# Swapping side chains on a nanobody against a Nudix hydrolase

The target is a Nudix hydrolase domain-containing protein from Exiguobacterium.

Target sequence: MDLTFTVNQKKLNIRAVALLIQDGHLLIHRQGEDDFWSLPGGRVQFGESGAKAIEREILEELGQSIEPPVFRFLHENFFEYADHQFHELGMFYEVVCREPLPLSTEDFYGPESEGLTYCFVPFDKLDQYTLYPGELSKMLQTNMFPTLLTNDI

Starting nanobody, numbered sequentially along the chain: EVQLVESGGGLVQPGGSLRLSCAASGRTIKSRVLAWYRQAPGKGRELVAGIDPYGDTLYADSVKGRFTISRDNAKNTLYLQMNSLRPEDTAVYYCVAVPGGGSWFELLEADENGYWGQGTLVTVSS

A model of the two together, with the target as the first chain:
């Protein structure tokens, strides 16, 4: 059961998000050829830690086992749309696969049934991609992470 | 890349029911937020209902309890069951596949960057 909650047009959800890093590159993905990219991860299930959620999601998405994930920061994302209020908590973990993936700055593809396109991007080129949160390029280049990042739209 | 075609619209009396379908082709929509919007004559488009990849839903207050959004990922299809229809529900209904990785946050991009169907007209009139 995913950790999500809705009361009177107000939604709370909790995600675990992977900063999958290999040789100074971050793994990102997108649906098909969308202009927007995102990070691997997903909803945290009831009774599941964020670290376990990341382990599960990376195995499901990439078929990979990971070293113990390293927590980096908590992201609070507040936004409104169509009279709904959203409160999203993202736990961001640094992730290293136990077996390195082939490093490719060219697109590569996950399971065809999922429709995902993957790419490894050098940290200093992340700002060329539409990727949220926008602060990631600077955080990764400097290796400096806040404890908490808050966005309020 | 994703093409959406709505069907199931028509003329119905107040209190009646209709079921809208939205068939997707080109690519799977199973990992996207999907939504129904509507546009009444002379009005802007408004969100009616949304469903995310995890099956979580949201509804406009005006339709809550009367409309049900659902998805069938095996058929690459989105549905809207509309019960207890009112004249105020008269509109062109659009299905939308929201860009991105299936987060509600990406609804903010639906108008500019979503994949929209051409719409199906629902008329509720006595």
């Amino acid at each position: 059961m995913d950790l999500t909650f809705t009361v009177n047009q107000k939604k709370l959800n909790i995600r675990a998000v992977a900063l999958l890093i290999q040789d100074g590159h971050l793994l990102i993905h997108r649906q098909g050829e969308d202009d927007f990219w995102s990070l691997p991860g997903g909803r945290v299930q009831f009774g599941e830690s964020g670290a376990k959620a990341i382990e599960r999601e990376i195995l499901e998405e990439l078929g990979q086992s990971i070293e113990p994930p390293v927590f980096r920061f908590l992201h609070e994302n507040f936004f409104e749309y169509a009279d709904h209020q959203f409160h999203e908590l993202g736990m961001f973990y640094e992730v290293v696969c136990r077996e390195p993936l082939p490093l490719s700055t060219e697109d590569f593809y996950g399971p065809e049934s999922e429709g995902l396109t993957y790419c490894f991007v050098p940290f200093d080129k992340l700002d060329q991609y539409t990727l949220y949160p926008g602060e990631l390029s600077k955080m990764l280049q400097t290796n400096m992470f806040p404890t908490l990042l808050t966005n309020d739209i | 890349e994703v093409q959406l075609v709505e069907s199931g619209g028509g003329l119905v009396q107040p209190g009646g029911s209709l079921r809208l379908s939205c068939a997707a082709s080109g690519r799977t929509i199973k990992s996207r937020v999907l939504a129904w919007y509507r546009q009444a004559p002379g009005k802007g488009r408004e969100l009616v209902a949304g469903i995310d990849p995890y099956g979580d839903t949201l509804y406009a207050d005006s339709v809550k309890g009367r409309f049900t959004i659902s998805r069938d990922n095996a058929k690459n299809t989105l549905y809207l069951q509309m019960n207890s229809l009112r004249p105020e529900d008269t509109a062109v209904y659009y299905c939308v596949a929201v860009p991105g990785g299936g987060s509600w946050f990406e609804l903010l991009e639906a108008d500019e960057n979503g994949y929209w169907g051409q719409g199906t007209l629902v008329t509720v009139s006595s």

The structures and binding effects described here may be plausible, but all are computed and none is measured.

## CDR3 and CDR1 beside the target's acidic residues

What does P99Q do in the binder's CDR3, where proline rests against the target's Phe36?

Prediction: The design ranks better and becomes the parent sequence, the base for further swaps. Gln99 leaves Phe36 to lie against target Asp34 and hydrogen bond to the backbone of Asp35. Glutamine can donate hydrogen bonds and proline cannot, which probably matters beside this polar loop.

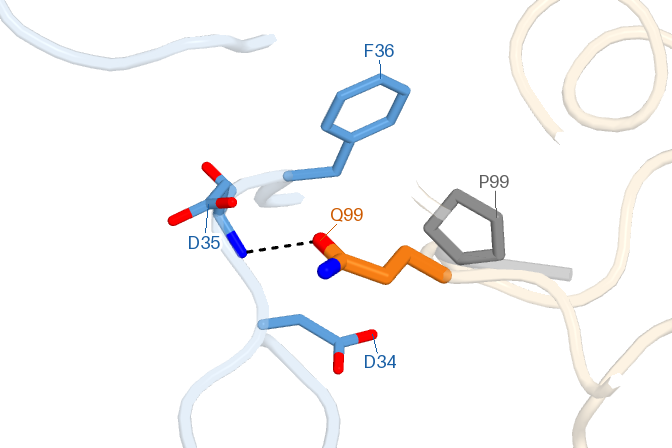
P99Q, with the old side chain in gray, the new one in orange, and target Asp34, Asp35 and Phe36 in blue. In every panel, a dashed line is a polar contact in that particular model; the text goes by what most predictions agree on, which may be fewer bonds.

In CDR1, Ser31 hydrogen bonds through its backbone to target Gln31. How does S31R fare?

Prediction: It ranks better, so the swap is kept. Arg31 preserves the backbone bond, forms salt bridges with target Glu61 and Glu114, and leans on Leu116. A long, positive side chain seems to reach acidic partners that serine cannot.

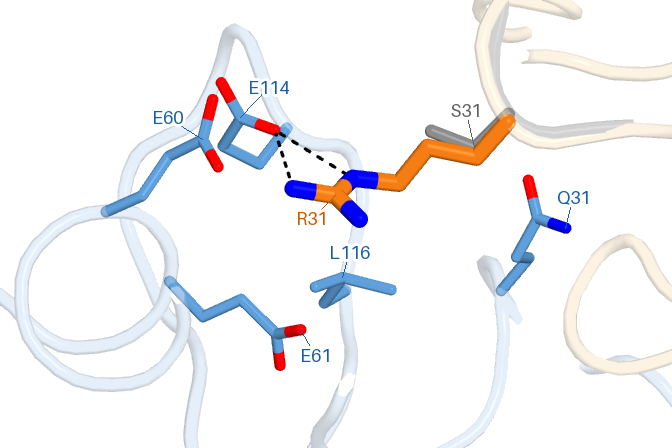
S31R among target Gln31, Glu60, Glu61, Glu114 and Leu116.

## CDR2 at target Lys11 and Arg43

The binder's Leu58 nestles against target Lys11, His84 and Phe86. What happens with L58E?

Prediction: This design ranks far worse, and leucine stays. Glu58 keeps those neighbors, adding a salt bridge to Lys11 and a hydrogen bond to His84, but binder Asp56 and Thr57 lose their own bonds to Lys11. The new acid may compete for the lysine while paying a price for shedding water beside Phe86.

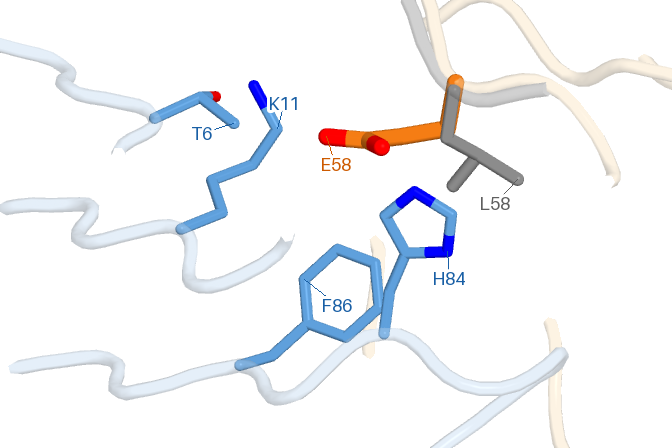
L58E with target Thr6, Lys11, His84 and Phe86.

Binder Tyr54 touches target Asp2 and Arg43 and hydrogen bonds to the Arg43 backbone. What if Y54F removes its hydroxyl?

Prediction: The result ranks worse and is set aside. Phe54 touches the same residues but cannot make the hydrogen bond. A wholly nonpolar ring may be a poor match for these charged surroundings.

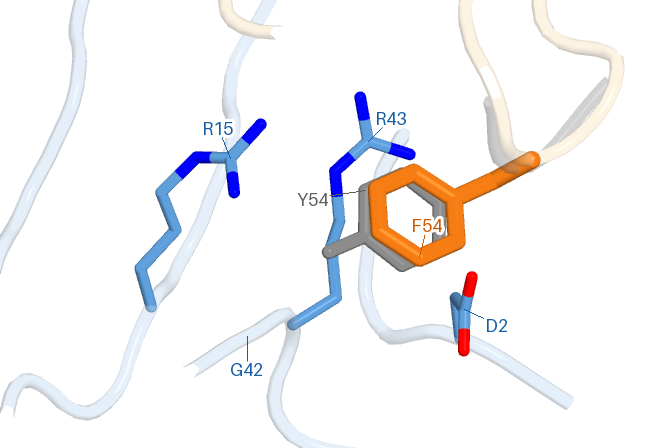
Y54F near target Asp2, Arg15, Gly42 and Arg43.

## Target Tyr81 and the stretch from Gln31 to Phe36

How does the interface take L107Q, a swap of the CDR3 leucine that lies against target Tyr81?

Prediction: It ranks far worse, leaving the parent sequence unchanged. Gln107 still meets Tyr81, but a polar amide is probably a poorer partner for the ring than leucine. Farther away, binder Asp56 switches its salt bridge from target Lys11 to Arg43, so the cost may not be purely local.

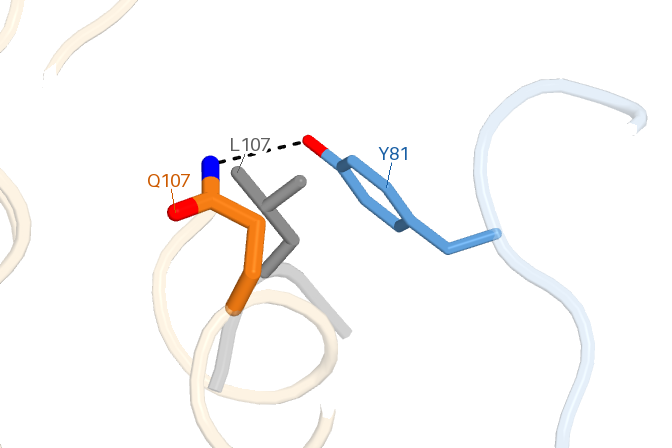
L107Q beside target Tyr81.

Binder Arg31 pairs with target Glu61 and Glu114 and contacts Gln31 and Leu116, while binder Arg32 lies along Gln31 and pairs with Asp34. What comes of making R31N and R32K together?

Prediction: The pair ranks far worse, and both arginines stay. Asn31 holds only a hydrogen bond to Glu114, and Lys32 keeps the Asp34 salt bridge but lets go of Gln31. Losing the charge at position 31 is a plausible cause, though the two swaps cannot be judged separately.

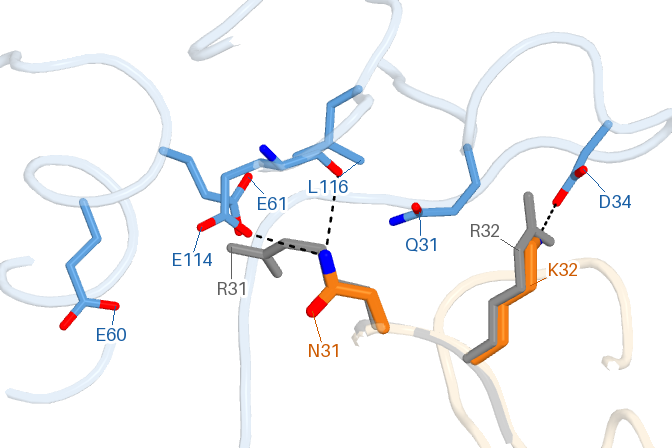
R31N and R32K with target Gln31, Asp34, Glu61, Glu114 and Leu116.

In CDR3, Glu109 sits against target Phe36, and Asp111 has no lasting contact with the target. Where does E109F with D111E land?

Prediction: The design ranks better, and both swaps enter the parent sequence. Phe109 also rests on Phe36, Glu111 finds no steady partner, and binder Ser103 loses its hydrogen bond to target Glu88. An aromatic neighbor may suit Phe36 more than an acid does, but neither swap is tested alone.

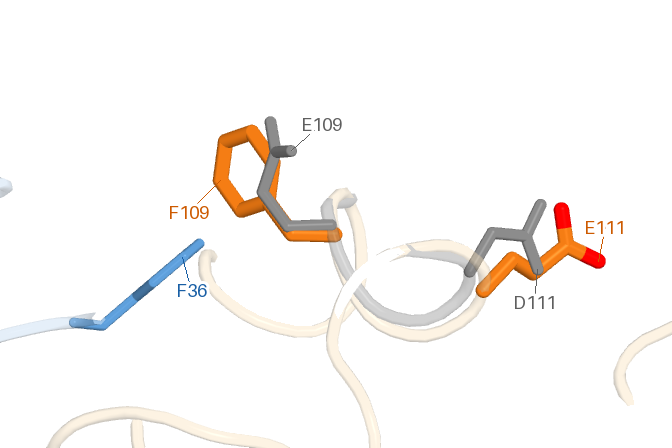
E109F and D111E, shown with target Phe36.

## Around target Lys11 and Phe79

Binder Thr57 uses its backbone to hydrogen bond to target Lys11. Does T57E change anything?

Prediction: The ranking is about the same, and threonine is retained. Glu57 makes the same bond, which presumably depends little on the side chain attached.

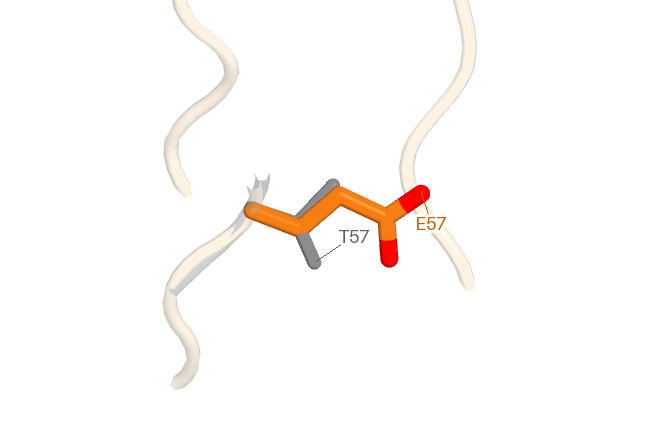
T57E, with no target residue near enough to be drawn.

What about F105E, at a CDR3 ring that touches target Asn77, Phe79, Tyr132 and Ile153?

Prediction: It ranks roughly level with the parent sequence and is not adopted. Glu105 stays against Phe79 and hydrogen bonds to Asn77, while binder Gln99 gains a hydrogen bond to target Asp35. These polar contacts may offset the lost packing.

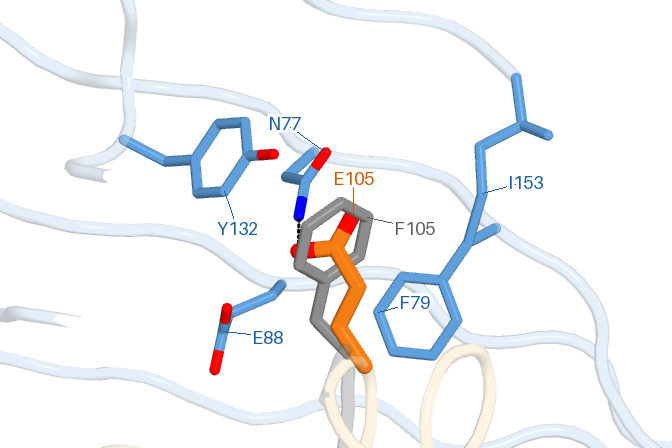
F105E among target Asn77, Phe79, Glu88, Tyr132 and Ile153.

## The target loop bearing Asp34 and Phe36

Binder Arg32 runs alongside target Gln31 and forms a salt bridge with Asp34. What is the effect of R32N?

Prediction: The design ranks worse, so arginine remains. Asn32 only grazes Gln31, and the salt bridge is gone. Binder Arg27 picks up both target residues, but binder Gly100 loses its backbone bond to Asp34 and binder Asn113 comes off Phe36. The short, neutral side chain seems less able to hold this loop.

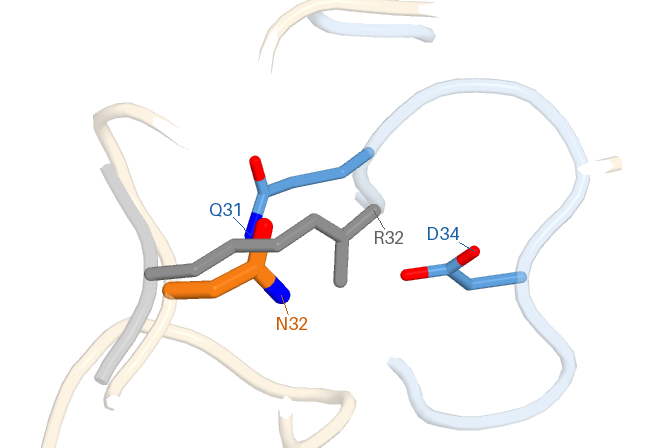
R32N beside target Gln31 and Asp34.

Glu106 in CDR3 has no steady partner on the target. What follows from E106Y?

Prediction: This one ranks better and is carried forward. Tyr106 settles against target Phe36, and binder Gln99 adds packing and a hydrogen bond with Asp35. The gain likely comes from giving an idle position a ring that can cover more of Phe36.

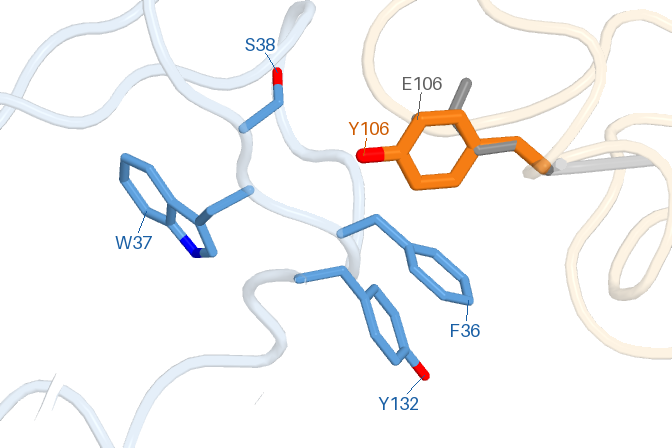
E106Y with target Phe36, Trp37, Ser38 and Tyr132.

## Contacts at target Phe79, Tyr81 and Glu114

Binder Leu108 spans target Phe79 and Tyr81. How does its isomer compare, in L108I?

Prediction: There is little to separate them in rank, and the parent sequence keeps leucine. Ile108 touches Tyr81 but no longer Phe79, which suggests that hydrophobic contact with Tyr81 is enough here.

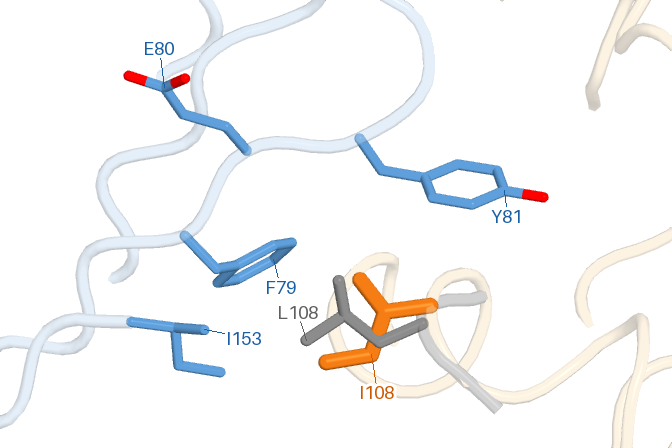
L108I near target Phe79, Glu80, Tyr81 and Ile153.

In CDR1, Lys30 lies against target Glu114, forms a salt bridge with it, and hydrogen bonds to the backbone of Ser113. Where does K30H rank?

Prediction: It comes out about even, and lysine stays. His30 still rests on Glu114 and now hydrogen bonds to it, apparently an adequate substitute for the salt bridge and the Ser113 bond.

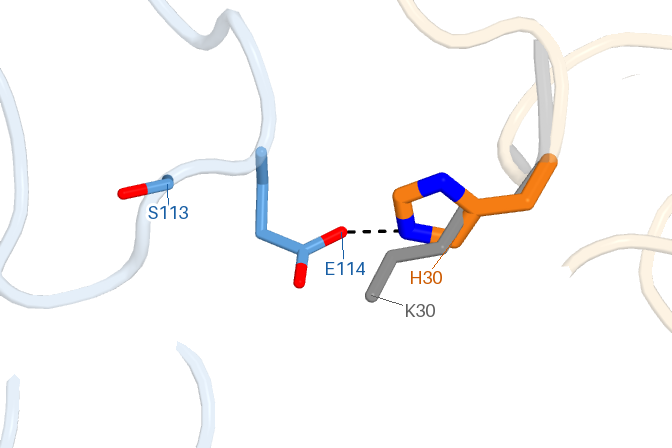
K30H next to target Ser113 and Glu114.

## Charged partners of CDR2 and CDR1

Binder Tyr54 still contacts target Asp2 and Arg43, with its hydrogen bond to the Arg43 backbone. What does Y54E do?

Prediction: The rank barely moves, and tyrosine is kept. Glu54 loses the Arg43 contacts and sits close to the like-charged Asp2, so the contacts do not explain the result. Taken with Y54F, it hints that polarity matters more here than that particular hydrogen bond.

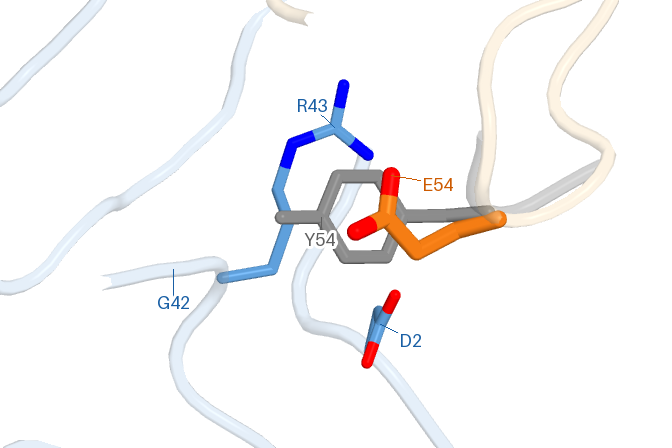
Y54E with target Asp2, Gly42 and Arg43.

Binder Asp56 forms a salt bridge with target Lys11. How does the design respond to D56V?

Prediction: It ranks far worse and is dropped. The nanobody cannot be placed on the target with confidence, so there are no new contacts to describe. Valine cannot pair with lysine, and losing that pairing is a likely cause.

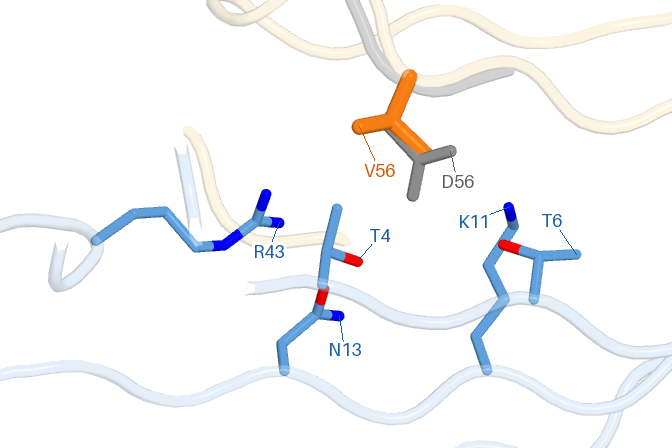
D56V laid onto the parent sequence's pose, with target Thr4, Thr6, Lys11, Asn13 and Arg43.

And R32S, replacing the binder arginine that touches target Gln31 and pairs with Asp34?

Prediction: Serine ranks far worse, and the parent sequence stands. Ser32 hydrogen bonds to Gln31 but offers Asp34 no salt bridge, and binder Glu1 and Arg27 lose contact with target Glu33 and Gly32, respectively. As with asparagine, the missing charge and reach are probably responsible.

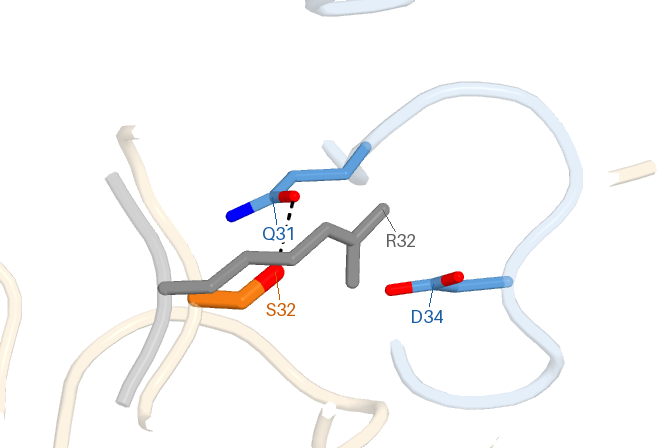
R32S beside target Gln31 and Asp34.

## The whole interface

The best design carries S31R, P99Q, E106Y, E109F and D111E. It ranks far better than the start, and its interface is predicted with confidence.

Its sequence: EVQLVESGGGLVQPGGSLRLSCAASGRTIKRRVLAWYRQAPGKGRELVAGIDPYGDTLYADSVKGRFTISRDNAKNTLYLQMNSLRPEDTAVYYCVAVQGGGSWFYLLFAEENGYWGQGTLVTVSS

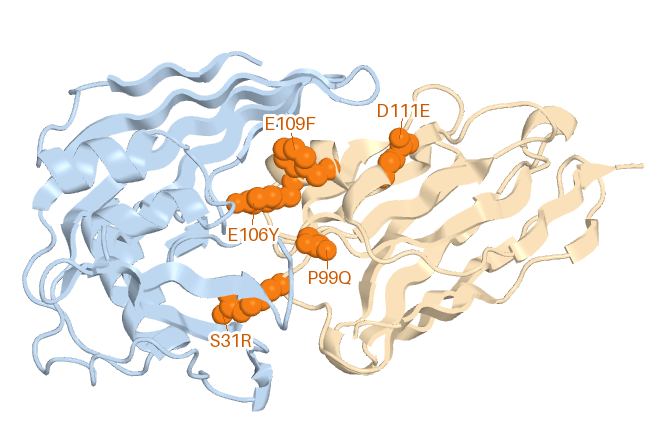
The final complex, with the target in pale blue, the binder in pale orange, and side chains that differ from the start as orange spheres.

The predictions favor long, positive side chains in CDR1, with Arg31 facing target Glu114 and Arg32 facing target Asp34. In CDR3, they favor a hydrogen bond donor, Gln99, beside target Asp35, and a hydrophobic Leu107 on target Tyr81. Aromatic side chains do well around target Phe36, with direct support for binder Tyr106 and only a paired swap behind Phe109.

In CDR2, the preferred arrangement is an acidic Asp56 paired with target Lys11, a nonpolar Leu58 against target Phe86, and a side chain with a polar group at position 54. Binder positions 30, 57, 105 and 108 each tolerate the one alternative tried.

The changes to avoid, by these predictions, are short, neutral residues in place of the binder's Arg31 or Arg32, polar replacements for its Leu58 or Leu107, and nonpolar ones for its Tyr54 or Asp56.